# Substitutions in a minibinder against a Paenibacillus phospholipase C/D domain-containing protein

Target, the phospholipase C/D domain-containing protein: MNHSKEVTHFVERESTGRRRINYWRFVEKYKERIREPFYSGYLCHLLSDDLWSEDTYFQKVRSLSAEERSEALNMSYRDFRRLNGVLIARYGLQRNPHPIPEVIMDEISAESVASLLDDLDKDFDYDETAAHEPLEFLRHDEVFHYIKASVNRCMAFLLEHVMEPKIGELRPAASPNPAADCSGCGKPSD

Starting binder: MRFSLILFLLLAGADSFSITKLDDDDVDEGIYINDNDEENTQTTSIVERDDKGEKYALTFYYRL

The two are predicted to dock like this:
Amino acid sequence: MNHSKEVTHFVERESTGRRRINYWRFVEKYKERIREPFYSGYLCHLLSDDLWSEDTYFQKVRSLSAEERSEALNMSYRDFRRLNGVLIARYGLQRNPHPIPEVIMDEISAESVASLLDDLDKDFDYDETAAHEPLEFLRHDEVFHYIKASVNRCMAFLLEHVMEPKIGELRPAASPNPAADCSGCGKPSD
Amino acid sequence: MRFSLILFLLLAGADSFSITKLDDDDVDEGIYINDNDEENTQTTSIVERDDKGEKYALTFYYRL
Repeated sequence: MNHSKEVTHFVERESTGRRRINYWRFVEKYKERIREPFYSGYLCHLLSDDLWSEDTYFQKVRSLSAEERSEALNMSYRDFRRLNGVLIARYGLQRNPHPIPEVIMDEISAESVASLLDDLDKDFDYDETAAHEPLEFLRHDEVFHYIKASVNRCMAFLLEHVMEPKIGELRPAASPNPAADCSGCGKPSD
Repeated sequence: MRFSLILFLLLAGADSFSITKLDDDDVDEGIYINDNDEENTQTTSIVERDDKGEKYALTFYYRL
């Protein structure tokens, strides 16, 4: 079963006429389960997509014609391919071999979730030559800023509305990868 | 790569997660991975600062 991006992302029309992701409707609908990692993760996805759309992508395309926006989208897809190796190296990302628990939502099937995660896993088989290509539409610094801002937004939202922090001390055993300095957003493709 | 899916990937496969407030003297911002072979578990932590400069770790717990 295929659901539209508007359904899977809780998109609604604001009073201004603009379409926005209503992650509060997700939180309210799934309030009994929001602390489960899958639902908190889905919430983070919605928060991150909203941030990409409003703070980076819309700002870059708002003055473009429809034809220019279509080309910008194509360039962005090519840039995502170029960024895979860069991001994996910068953040020390690893494939996630952990099975996804069976989770039932009205808005997305378990098969669709598995497909998204399989697509993400395939990005770890990136083309090394692509990692050295210049970007066409995006900039590295705005993507790095987006990722930092997305983590900050998700962390702040979880702290305020989902869970309480523990007081403690982290004891790493593996080599750390420093957080990137970044700002900005746009609309990612799903 | 779908940047908005990274946290989803980390959380969706986790058994649990926590957010821990850290002192400034604690570890620097970054991603930390710890394996516990005896317990067959792994943790992944993302350390970041909020808008007020307070340091936090978002830690994901996995059973291998």

All structures and binding outcomes here are computed, not measured.

Design 1. Binder Leu10 goes to Tyr and Glu29 to Asp. Leu10, in the helix, has no stable contact, and loop residue Glu29 grazes target Asn177 and Ala179. Computationally, this binder binds comparably to the start, which remains the running best. Tyr10 hydrogen-bonds to the backbone of target Gln94 and meets Asn96, while Asp29 grazes target Lys148. The pose shifts and binder Phe3 changes partners, so gains and losses may cancel.

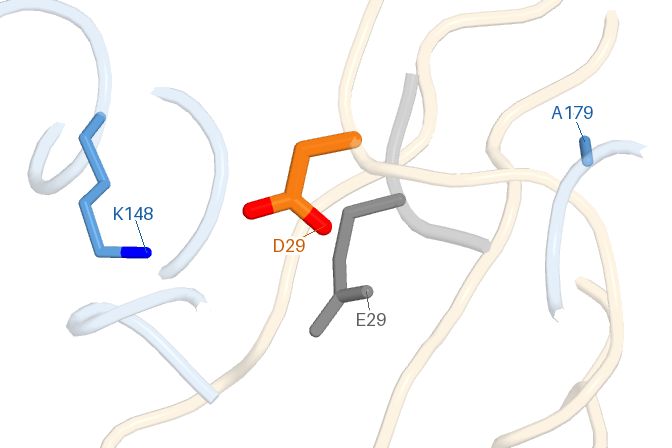
Glu29 to Asp beside target Lys148 and Ala179, with the old side chain gray, the new orange and target residues blue. Throughout, dashed lines are the polar contacts of just the one model drawn; only those that persist from model to model count as bonds in the text.

Design 2. Ser4 goes to Ile and Ser16 to Met. Helical Ser4 hydrogen-bonds to target His45 and Asp49, and Ser16, in the first strand, brushes target Pro37. With these substitutions, the binder is expected to bind less tightly. Ile4 reaches target Trp52 and Tyr146 but loses the hydrogen bonds, possibly leaving Asp49 covered without a polar partner.

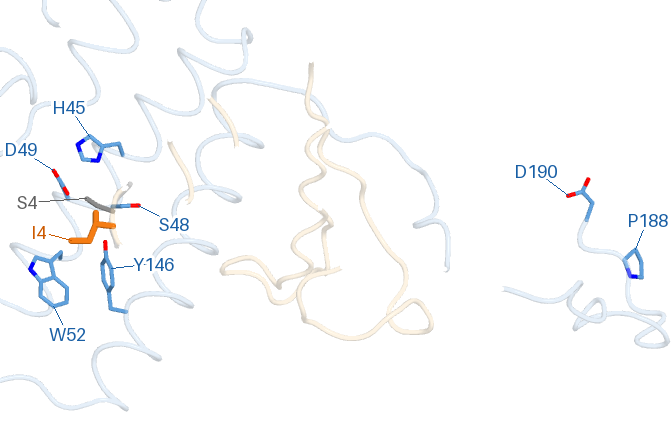
Ser4 to Ile, with target His45, Ser48, Asp49, Trp52 and Tyr146.

Design 3. Asp23 and Glu38, loop residues without lasting target contacts, both go to Lys. Relative to the running best, the pair is predicted to bind better, and it is carried forward. Lys23 only skims target Gly168 and Lys38 finds no partner, so contacts do not explain the gain.

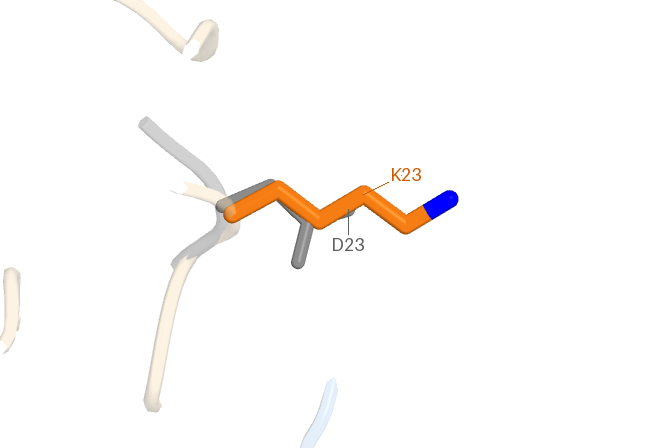
Asp23 to Lys, with no target residue near enough to draw.

Design 4. Met1 goes to Arg and Tyr62 to Glu. Met1 lies against target Ile88 and Leu93, its backbone hydrogen-bonded to Asn84 and Asp123. Tyr62, in the fourth strand, rests on target His98. The modelled effect is to reduce binding sharply. Glu62 hydrogen-bonds to His98, while Arg1 moves to target Tyr77, near the target's like-charged Lys5. Trading a hydrophobic contact for repulsion is a plausible cause.

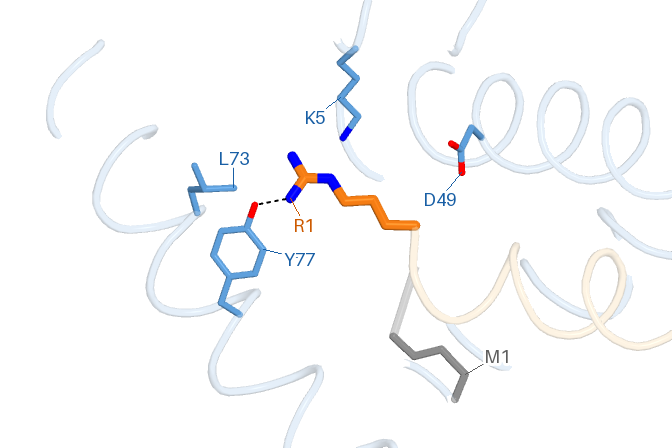
Met1 to Arg, the old binder overlaid on the new pose, with target Lys5, Asp49, Leu73 and Tyr77.

Design 5. Asp26 goes to Trp and Leu64 to His. Loop residue Asp26 sits by target Glu169 and hydrogen-bonds to the backbone of Leu170, while terminal Leu64 grazes target His98. Following these substitutions, the binder is predicted to bind less tightly. Trp26 lies against target Glu169 and Arg171. Losing the hydrogen bond, along with binder Thr20's contacts, may outweigh the relief of charge repulsion.

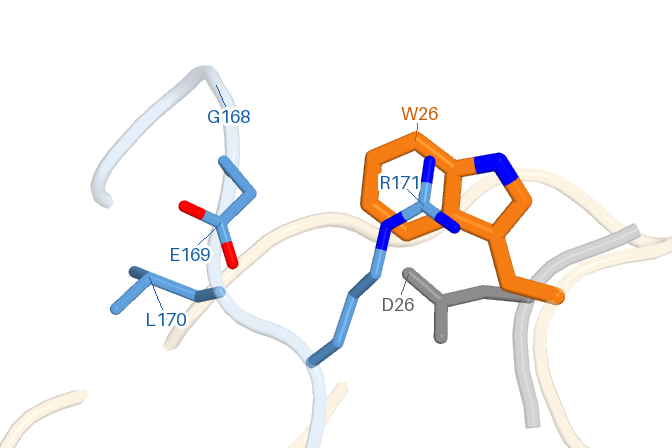
Asp26 to Trp, with target Gly168, Glu169, Leu170 and Arg171.

Design 6. In the helix, Phe3 goes to Leu and Phe8 to Tyr. Phe3 sits among target Trp52, Phe80, Leu83, Leu87, Val143 and Tyr146, and Phe8 against target Phe38, Gly41, Tyr42 and Leu116. In the prediction, the pair appears to impair binding severely. Leu3 no longer reaches Leu83 or Leu87, and Tyr8 loses Phe38 and Leu116. Either the smaller side chain or the added hydroxyl could fit these nonpolar sites poorly.

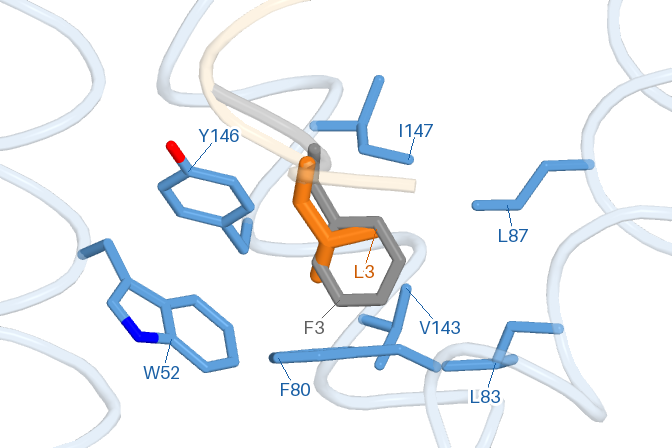
Phe3 to Leu, with target Trp52, Phe80, Leu83, Leu87 and Tyr146.

Design 7. Leu5 goes to Lys and Ile33 to Asn. Helical Leu5 touches target His45, Leu116 and Leu120, and Ile33, in the second strand, skims target Gly92 and Gln94. Computationally, this binder compares favorably with the running best, and both substitutions are kept. Lys5 retains only Leu116, and Asn33 settles against Gln94. Contacts also rearrange around the binder's N-terminus, but none clearly accounts for the gain.

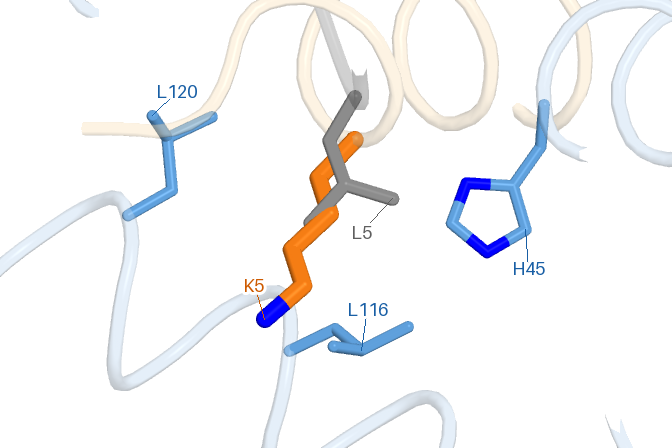
Leu5 to Lys, with target His45, Leu116 and Leu120.

Design 8. In the helix, Arg2 goes to Ile and Leu11 to Phe. Arg2 touches target Phe80, and Leu11 target Gly41 and Cys44. With this pair, the binder is expected to bind more tightly, and it becomes the running best. In a shifted pose, Ile2 nestles among target Leu87, Ile88, Leu93, Leu120, Asp123 and Phe124, while Phe11 adds target Ser40 and Leu158. Both probably bury more nonpolar surface, though their shares cannot be separated.

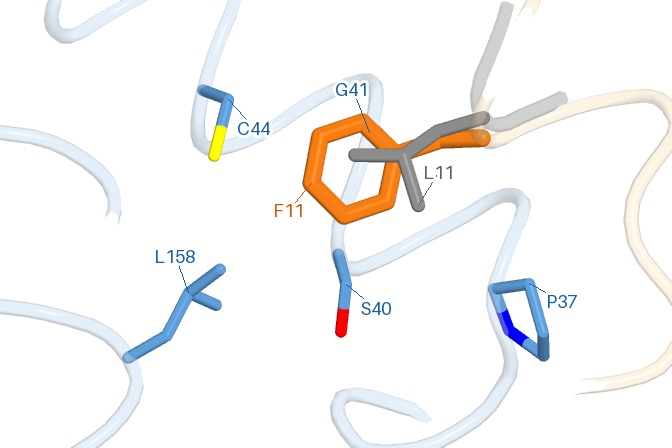
Leu11 to Phe, with target Pro37, Ser40, Gly41, Cys44 and Leu158.

Design 9. Lys5 goes to Met and Leu9 to Phe. Lys5 now touches target Leu116 and Leu120 and forms a salt bridge with Asp123. Helical Leu9 meets target Asn96, Ile100, Leu116 and Leu117. Relative to the running best, predicted binding is worse. Met5 adds target His45 but cannot form the salt bridge, and Phe9 moves to target Leu120 and Phe124 as the pose shifts. The lost charge pair or the bulkier ring could be responsible.

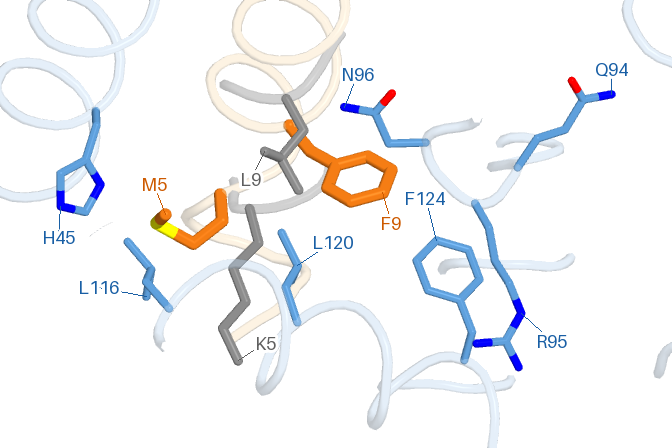
Leu9 to Phe and Lys5 to Met, with target His45, Asn96, Leu116, Leu120 and Phe124.

Design 10. Met1 goes to Asp and Phe8 to Met. Met1 now lies among target Trp52, Leu87, Val143, Tyr146 and Ile147, and Phe8 still covers target Phe38, Gly41, Tyr42 and Leu116. What the pair does is greatly reduce computed binding. The pose shifts, leaving Asp1 with only target Phe80 and Met8 with target His45 and Leu116. A carboxylate is costly to bury and methionine lacks a flat aromatic face, so both may contribute.

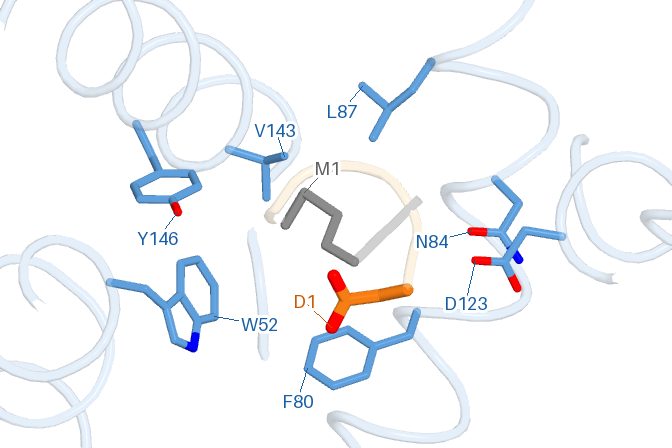
Met1 to Asp, with target Trp52, Phe80, Leu87, Val143 and Tyr146.

Design 11. Ile19 goes to Leu and Ile31 to Met. From the first strand, Ile19 presses against target Met155, Leu158, Leu159 and Met163. Ile31, in the second, grazes target Tyr91 and Leu93. Following these substitutions, the binder is expected to hold the target less tightly. Leu19 exchanges Met155 for target Pro165 in a shifted pose, and binder Phe17 loses Leu158. This suggests that side-chain shape matters here as well as hydrophobicity.

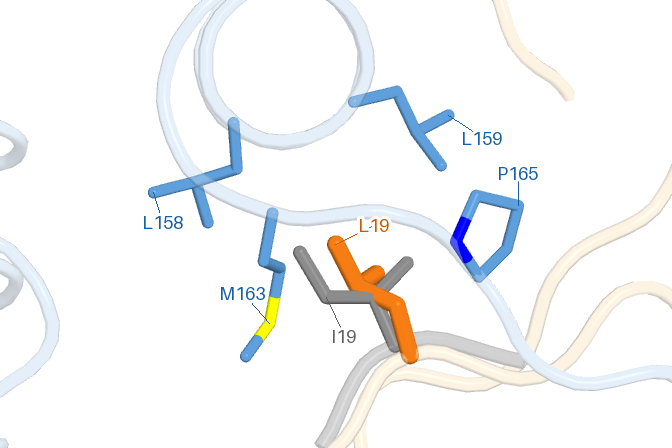
Ile19 to Leu, the old binder overlaid on the new pose, with target Leu158, Leu159, Met163 and Pro165.

Design 12. Ile19 goes to Thr and Gln42 to Met. Ile19 covers the same hydrophobic patch, and Gln42, in the third strand, hydrogen-bonds to target His98. As modelled, the pair appears to impair binding badly. Thr19 keeps only Leu159 from the patch, and Met42 touches His98 without a hydrogen bond. Threonine is branched like isoleucine but smaller and polar, and new backbone hydrogen bonds to target Lys166 apparently do not compensate.

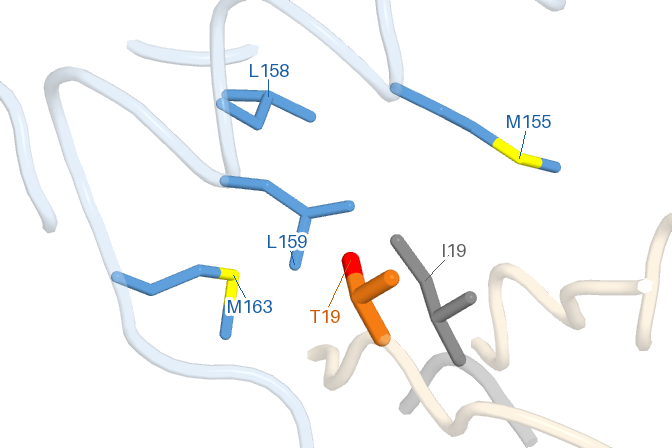
Ile19 to Thr, with target Met155, Leu158, Leu159 and Met163.

Design 13. Phe3 goes to Tyr and Phe11 back to Leu. Phe3 now contacts target Leu93, Ile147 and Val151, and Phe11 target Ser40, Gly41, Cys44 and Leu158. Computationally, this binder compares unfavorably with the running best. The pose shifts, Tyr3 hydrogen-bonds to target Ser150, and Leu11 retains only Gly41. The thinner packing fits a preference for phenylalanine at position 11, although Tyr3 may share the blame.

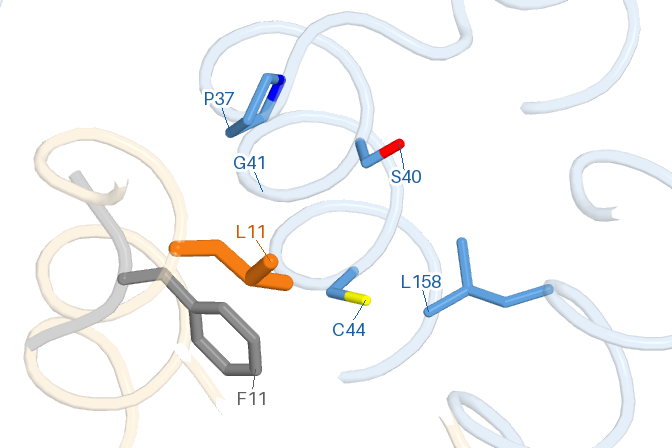
Phe11 to Leu, with target Pro37, Ser40, Gly41, Cys44 and Leu158.

Design 14. Met1 goes to Tyr and Ile6 to Asn. Met1 occupies the pocket by target Trp52, and helical Ile6 leans on target Leu120 and Phe124. With these substitutions, the binder is expected to bind less tightly. Tyr1 touches only target Phe80, and Asn6 makes just glancing contacts. The rigid ring may not fit where flexible methionine does, and asparagine probably suits its nonpolar neighbors poorly.

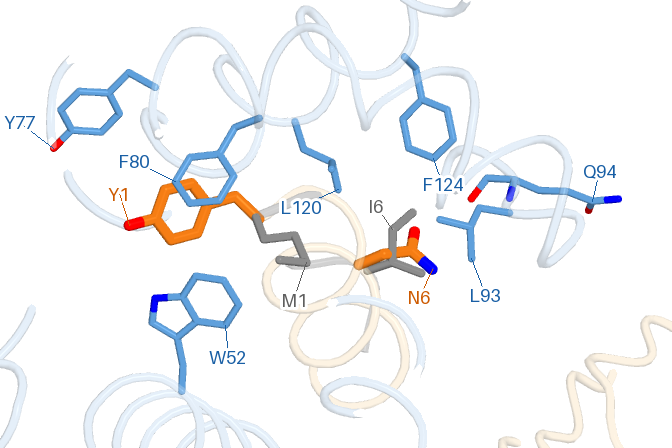
Met1 to Tyr and Ile6 to Asn, with target Trp52, Phe80, Leu93, Leu120 and Phe124.

Design 15. Phe11 goes to Glu and Asp50 to Glu. Phe11 covers the surface around target Gly41 and Cys44, and Asp50, in the third strand, brushes target Asn152. Relative to the running best, predicted binding is far worse. The binder cannot be placed reliably, so its new contacts are unknown. A charge on the largely nonpolar Phe11 site seems a likelier cause than the conservative change at position 50.

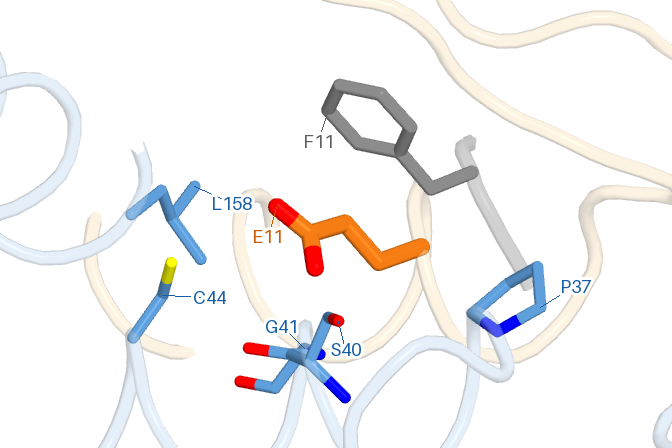
Phe11 to Glu, with target Pro37, Ser40, Gly41, Cys44 and Leu158.

The overall best is design 8, which has a confidently modelled interface and is predicted to bind far better than the start. It carries Arg2 to Ile, Leu5 to Lys, Leu11 to Phe, Asp23 to Lys, Ile33 to Asn and Glu38 to Lys.

Final binder: MIFSKILFLLFAGADSFSITKLKDDDVDEGIYNNDNDKENTQTTSIVERDDKGEKYALTFYYRL

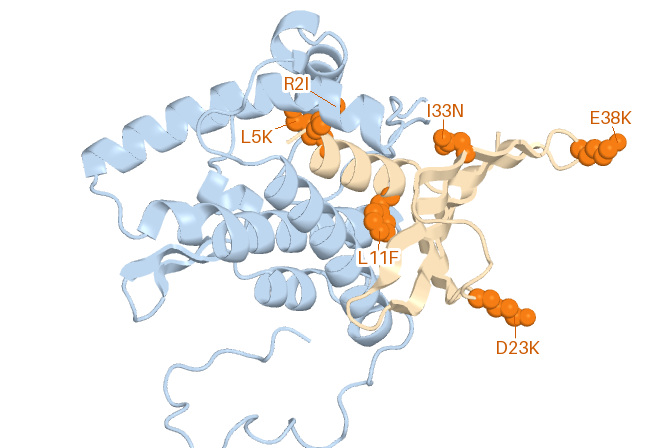
The final complex, target pale blue and binder pale orange, with side chains that differ from the start as orange spheres.

The predictions favor a largely hydrophobic N-terminus and helix on the binder, though paired substitutions make each preference an inference. Flexible Met1 suits the pocket by target Trp52, and aliphatic Ile2, Ile6 and Leu9 suit the surface around target Leu116, Leu120 and Phe124. Phenylalanine is favored at binder positions 3, 8 and 11, against target Ile147, Phe38 and Cys44 respectively, while Lys5 pairs with target Asp123. Beyond the helix, the predictions favor Ile19 against target Met155 and Leu159, a hydrogen-bonding side chain at position 42 for target His98 and, for unclear reasons, the lysine pair at 23 and 38. They disfavor charge at positions 1 and 11, polar residues at 6 and 19, added hydroxyls at 3 and 8, and bulky nonpolar replacements for binder Ser4 and Asp26.